# Nanobody interface changes against a bacterial plasmid stabilization protein

The target, a bacterial plasmid stabilization protein: MNSAKFDPEAQAEFLSAVMYYEKCQEGLGRRFRLLVESAVQKIVESPFIYRTLKAPFRRYLLPKFPYSIIYSIEPDHIRIIAVAHNKRKPGYWSNRFQNLQKSSDK

The starting nanobody (VHH): DVQLVESGGGLVQPGGSLRLSCAASESISTYFQMAWYRQGPGEQRELVAVIYMFGRTNYADSVKGRFTISRDNAKNMVYLLMSNLRPEDTAVYYCNRGRSGPWGQGTQVTVSS

The site on the target comprised a strand from Ser3 to Phe6, the loop residues Asn2 and Asp76, and a helical surface including Gln11, Phe14, Leu15, Arg33, Leu34, Glu37 and Val40. The binder's CDR1 lay along the strand, CDR2 faced the helices, and CDR3 sat by the target's N-terminus. Numbering is sequential along each chain, with no antibody scheme applied.

All structures and binding outcomes here were computed, not measured. Each step started from the best design so far, called the parent.

## CDR1 and CDR3 along the target's N-terminal strand

Step 1 changed phenylalanine 32 to tyrosine in CDR1. The phenylalanine made a backbone-to-backbone hydrogen bond with target Ala4 and nestled among target Ala4, Phe6, Glu37 and Val40. The result was a large predicted loss. The variant could not be placed reliably on the target, so there were no new contacts to read. Plausibly, this mostly nonpolar niche had no room or partner for an added hydroxyl.

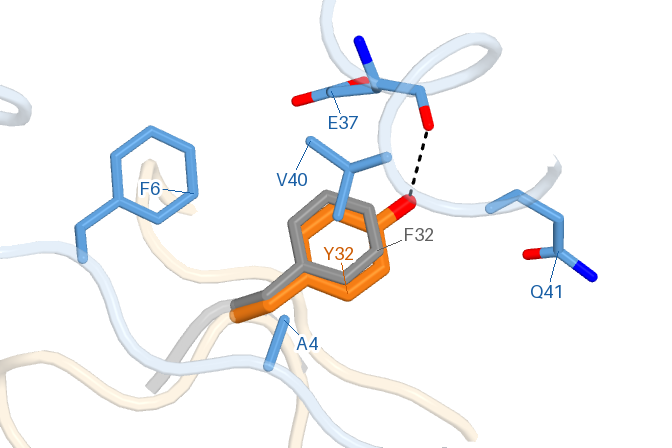
Phenylalanine 32 to tyrosine, with the old side chain in gray, the new one in orange, and target Ala4, Phe6, Glu37, Val40 and Gln41 in blue. Only one of the repeated predictions is pictured each time, with dashes for its possible hydrogen bonds; only those that persist from model to model count as bonds in the text.

Step 2 changed arginine 99 to lysine in CDR3, where the arginine rested against target Asn2. Predicted binding held level, and the parent stayed. Lysine kept that contact, while binder Ser100 gained a hydrogen bond to target Asn2 and binder Phe54 reached target Gln11. Either long, positive side chain apparently served.

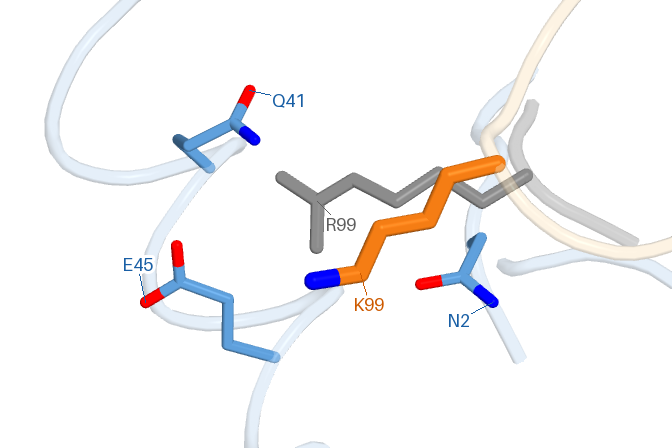
Arginine 99 to lysine, with target Asn2, Gln41 and Glu45.

Step 3 combined threonine 30 to valine in CDR1 with serine 100 to threonine in CDR3. Thr30 paired its backbone with that of target Phe6, and Ser100 only grazed target Asn2. Together they gave a predicted loss. Val30 kept the backbone bond, Thr100 had no lasting contact, and binder Glu26 lost its salt bridge to target Lys5. Neither change could be blamed separately.

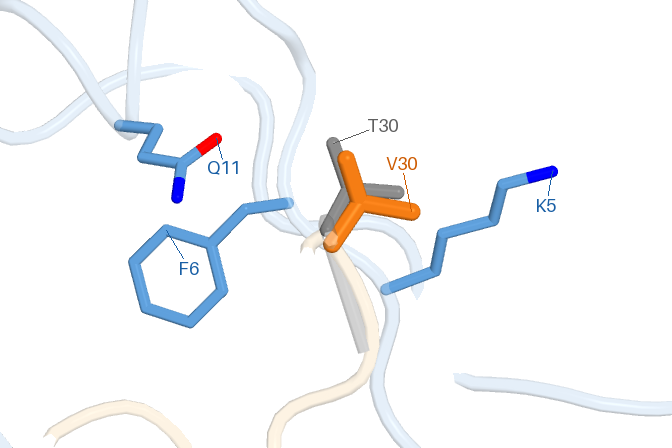
Threonine 30 to valine, with target Lys5, Phe6 and Gln11.

Step 4 changed threonine 30 to glycine, removing the side chain from the residue backbone-bonded to target Phe6. This brought a predicted gain and became the parent. The backbone bond persisted, and binder Ser100 gained hydrogen bonding to target Asn2. Meanwhile binder Ser29, Tyr52 and Arg99 lost their contacts with target Gln11, Glu37 and Asn2, respectively. The loops may have settled differently in this particular sequence, but the contacts offered no clear explanation.

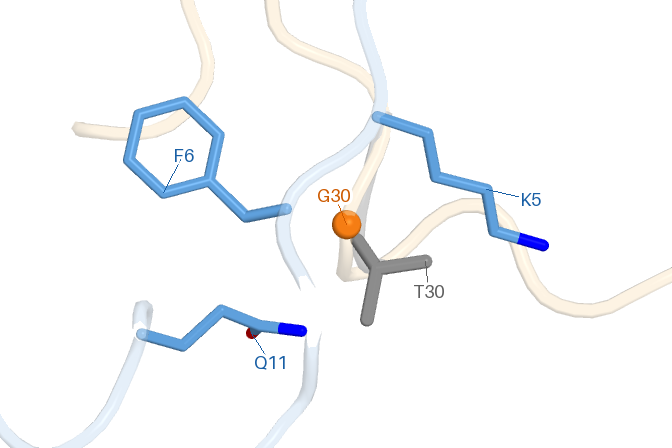
Threonine 30 to glycine, with target Lys5, Phe6 and Gln11.

## CDR2 on the helical surface, and the neighbouring loops

Step 5 paired methionine 53 to isoleucine in CDR2 with glycine 101 to serine in CDR3. Met53 lay against target Phe6 and Gln11, and the Gly101 backbone hydrogen-bonded to target Asn2. A predicted gain followed, and both changes were carried forward. Ile53 kept the same partners, Ser101 made no stable contact, and binder Ser100 lost its hydrogen bonding to target Asn2. The stiffer, branched isoleucine may have fitted this patch better than flexible methionine, though neither change was tested alone.

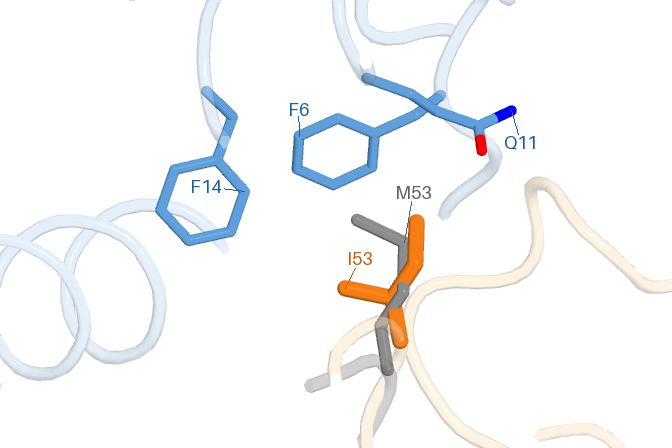
Methionine 53 to isoleucine, with target Phe6, Gln11 and Phe14.

Step 6 changed isoleucine 53 to valine and, in CDR3, glycine 98 to threonine. Ile53 touched target Phe6 and Gln11, while Gly98 just brushed target Asn2. The pair came out as a predicted loss. Val53 reached only target Phe6. Thr98 settled against target Asn2 and Ser3, while binder Arg97 lost its contact with target Ser3 and its salt bridge to target Asp76. Valine may have been too short, threonine may have displaced Arg97, or both.

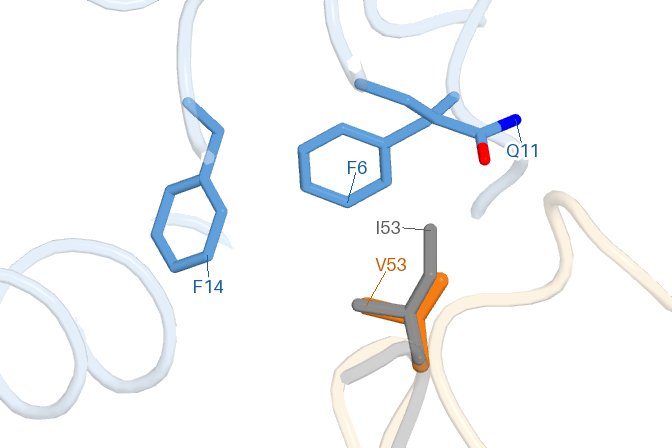
Isoleucine 53 to valine, with target Phe6, Gln11 and Phe14.

Step 7 changed phenylalanine 54 to leucine in CDR2. In the parent, this ring leaned on target Phe14. The change produced a predicted gain and was kept. Leu54 contacted target Phe14, Leu15 and Arg33, while binder Ile53 now reached target Phe14 and binder Arg56 lay against target Arg33. A smaller, still hydrophobic side chain probably let the whole loop sit closer to the helices.

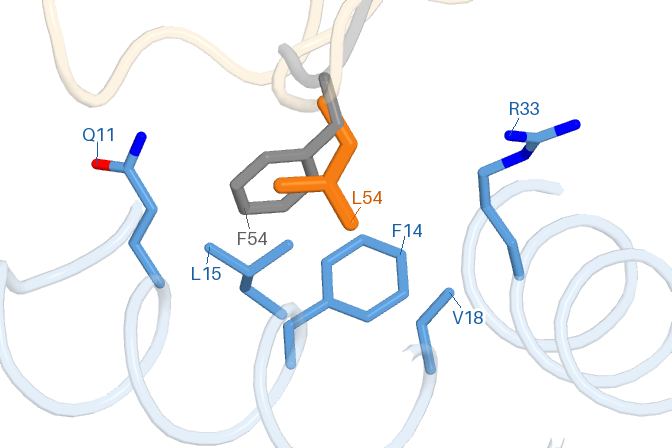
Phenylalanine 54 to leucine, with target Gln11, Phe14, Leu15, Val18 and Arg33.

Step 8 changed isoleucine 53 to glutamine, replacing a residue that now touched target Phe6, Gln11 and Phe14. The outcome was a predicted loss. Gln53 still met both rings and hydrogen-bonded to target Gln11, but binder Leu54 lost contact with target Leu15, and binder Arg56 with target Arg33. The new bond probably did not repay the cost of drawing a polar amide out of water onto an aromatic patch.

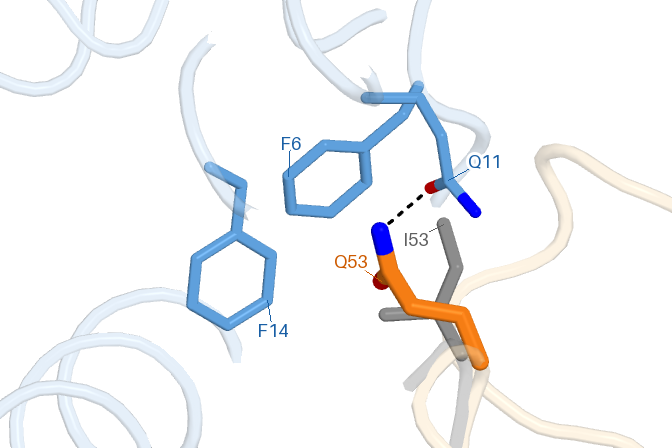
Isoleucine 53 to glutamine, with target Phe6, Gln11 and Phe14.

Step 9 changed isoleucine 53 to glutamate, starting from the same contacts with target Phe6, Gln11 and Phe14. Here the predicted loss was large. Glu53 touched target Phe6 and Gln11 and hydrogen-bonded to the latter, but no longer reached target Phe14. Stripping water from a charge costs more than stripping it from an amide, which would explain why glutamate fared worse than glutamine.

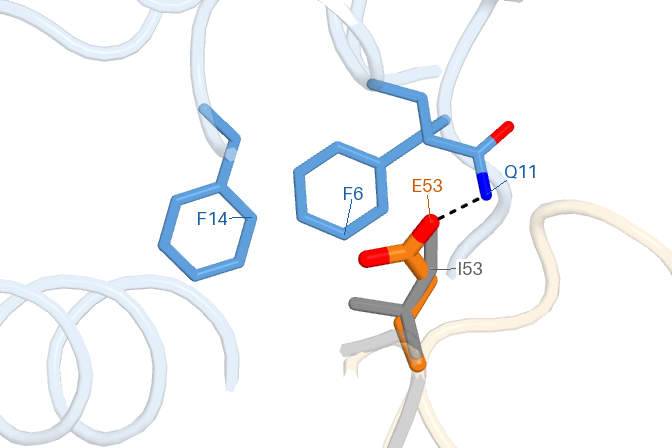
Isoleucine 53 to glutamate, with target Phe6, Gln11 and Phe14.

Step 10 combined phenylalanine 32 to leucine with leucine 54 to phenylalanine. Phe32 sat among target Ala4, Phe6, Glu37 and Val40, and Leu54 against target Phe14, Leu15 and Arg33. The swap led to a predicted loss. Leu32 kept the backbone bond to target Ala4 but no longer packed against that residue, and Phe54 lacked the contact with target Arg33. Undoing step 7 probably contributed, so the effect of Leu32 itself remained uncertain.

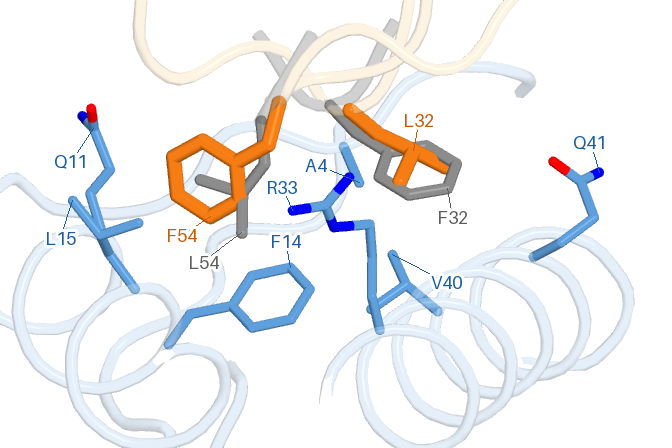
Phenylalanine 32 to leucine and leucine 54 to phenylalanine, with target residues including Ala4, Phe14, Leu15, Arg33 and Val40.

## Around the target's N-terminus and Glu37

Step 11 changed proline 102 to glycine, at a CDR3 position with no consistent target contact. Predicted binding was essentially unchanged, and proline stayed. Glycine did not engage the target either, suggesting that rigidity here mattered little to the interface.

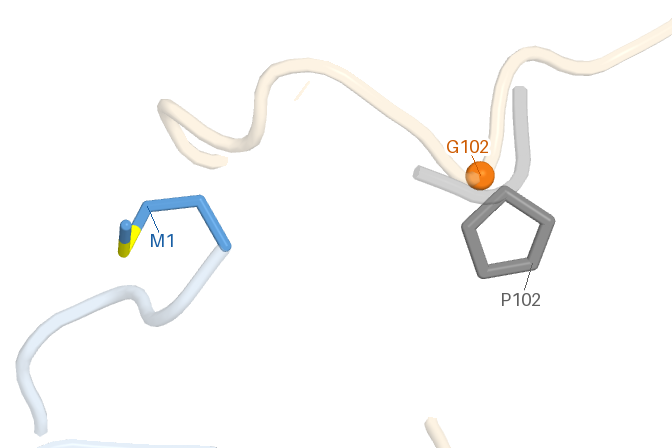
Proline 102 to glycine, with target Met1.

Step 12 changed tyrosine 52 to aspartate in CDR2, where the tyrosine lay against target Glu37. A large predicted loss resulted. No dependable binding arrangement emerged. A likely cause was that aspartate both removed a broad packing surface and put a negative charge beside the target's glutamate.

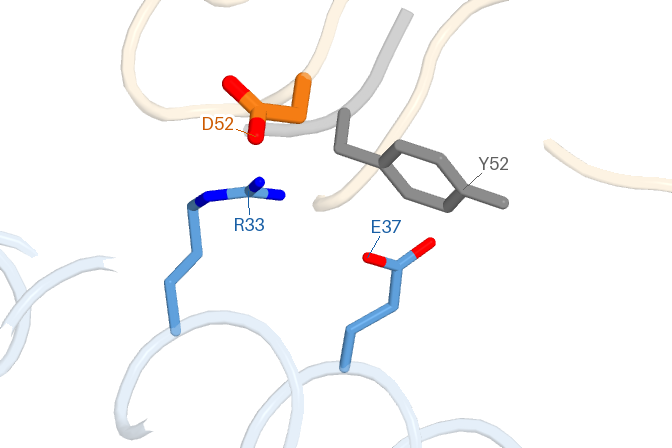
Tyrosine 52 to aspartate, with target Arg33 and Glu37.

Step 13 joined serine 27 to tryptophan in CDR1 with serine 100 to glutamine in CDR3. Ser27 only skimmed target Lys5, as Ser100 did target Asn2 and Ser3. This was a predicted loss. Trp27 remained marginal to target Lys5, and Gln100 made only glancing contact with target Asn2, Ser3 and Asp76. The extra bulk added no firm packing, but the contacts did not reveal which change hurt, or why.

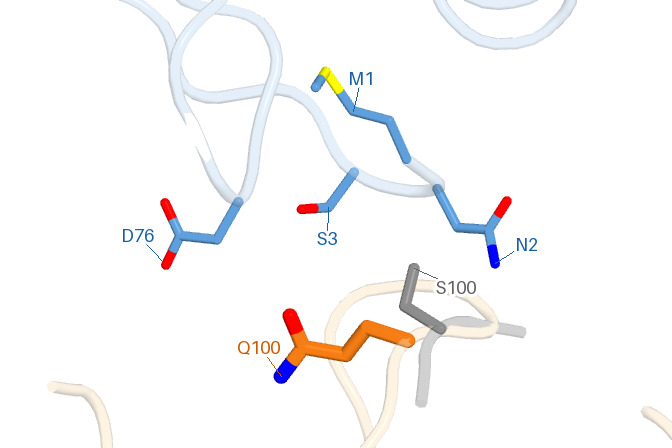
Serine 100 to glutamine, with target Met1, Asn2, Ser3 and Asp76.

## CDR1 beside target Lys5, Phe6 and Gln11

Step 14 changed glutamate 26 to tyrosine, replacing the salt-bridge partner of target Lys5. There was no appreciable predicted gain or loss, and the parent stood. Tyr26 found no lasting contact, so the bridge appeared dispensable, as salt bridges exposed to water often are.

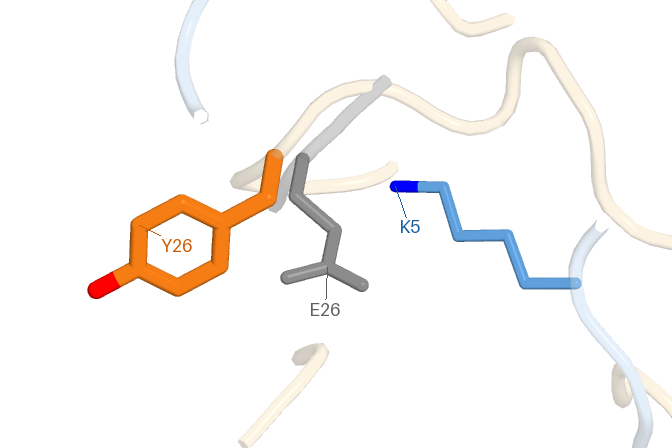
Glutamate 26 to tyrosine, with target Lys5.

Step 15 changed glycine 30 to alanine, at the backbone pairing with target Phe6. The prediction stayed about level, and glycine was retained. Ala30 preserved the pairing and added a contact with target Lys5, which apparently contributed little.

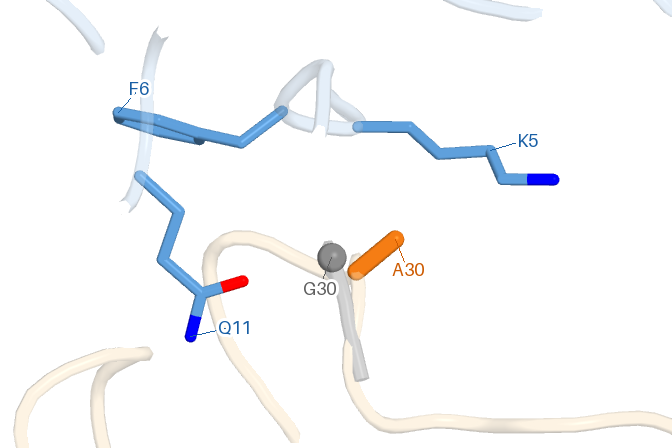
Glycine 30 to alanine, with target Lys5, Phe6 and Gln11.

Step 16 changed glycine 30 to threonine, restoring the starting residue at that same bond to target Phe6. The predicted effect was neutral, leaving the parent in place. Thr30 kept the backbone bond. Glycine's advantage in step 4 therefore seemed to depend on the surrounding sequence, which had since changed at binder positions 53, 54 and 101.

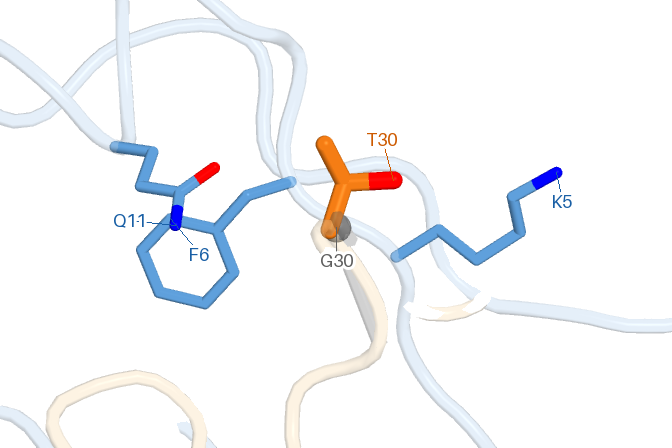
Glycine 30 to threonine, with target Lys5, Phe6 and Gln11.

Step 17 changed serine 29 to alanine. In the parent, this residue's backbone hydrogen-bonded to target Gln11. Predicted binding was much the same, and serine stayed. Ala29 made the same bond, suggesting that the hydroxyl was unnecessary.

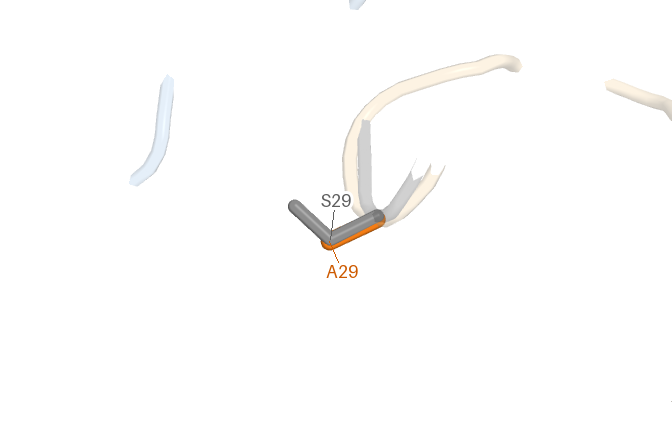
Serine 29 to alanine, with no target residue near enough to be drawn.

Step 18 changed serine 29 to asparagine, again at the backbone bond to target Gln11. It made little predicted difference and was not adopted. Asn29 lost the bond and merely grazed target Gln11, so even that backbone contact probably carried little weight.

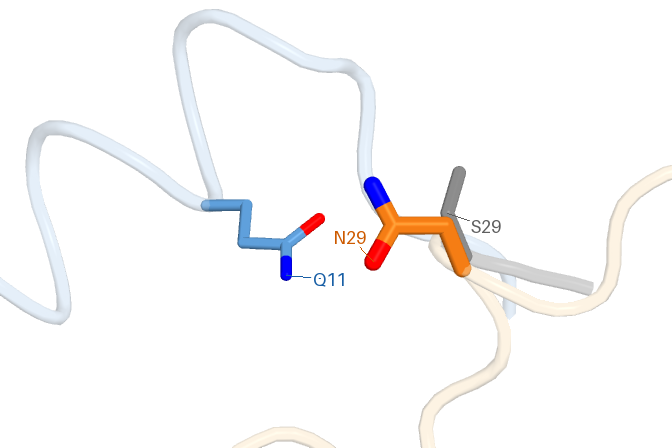
Serine 29 to asparagine, with target Gln11.

## The whole interface

The best design was the parent established in step 7: DVQLVESGGGLVQPGGSLRLSCAASESISGYFQMAWYRQGPGEQRELVAVIYILGRTNYADSVKGRFTISRDNAKNMVYLLMSNLRPEDTAVYYCNRGRSSPWGQGTQVTVSS

It carried threonine 30 to glycine, methionine 53 to isoleucine, phenylalanine 54 to leucine and glycine 101 to serine. Together these gave a large predicted gain over the start, with a confidently modelled interface.

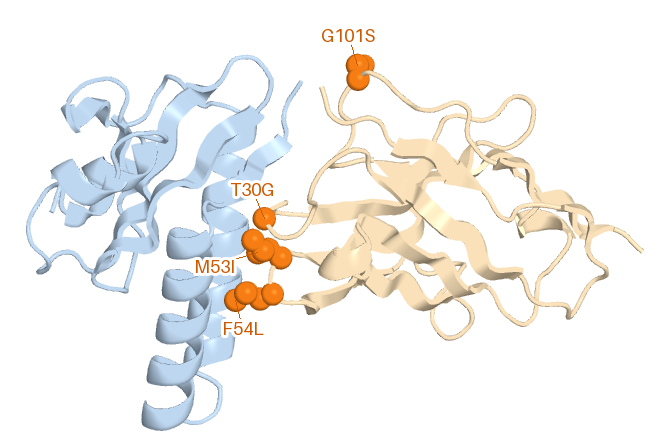
The final complex, with the target in pale blue, the binder in pale orange, and side chains that differ from the start as orange spheres.

The predictions favored a binder that paired its backbone at positions 30 and 32 with the target's strand and covered the adjoining surface with well-fitted hydrophobic side chains. Binder positions 32, 52, 53 and 54 appeared to carry the interface. That meant phenylalanine at 32 among target Ala4, Phe6 and Val40, tyrosine at 52 against target Glu37, a nonpolar residue such as isoleucine at 53 against target Phe6 and Phe14, and leucine in preference to phenylalanine at 54. Binder Arg56 formed a salt bridge with target Glu37 but was never varied, so its importance was untested.

Binder positions 26, 29, 99 and 102 tolerated the replacements tried, and position 30 accepted glycine, alanine or threonine in the final background. The predictions argued most strongly against a hydroxyl on the ring at 32 and a negative charge at 52 or 53. They also disfavored a polar amide at 53, even with its added hydrogen bond, and extra bulk at 27 and 100 together.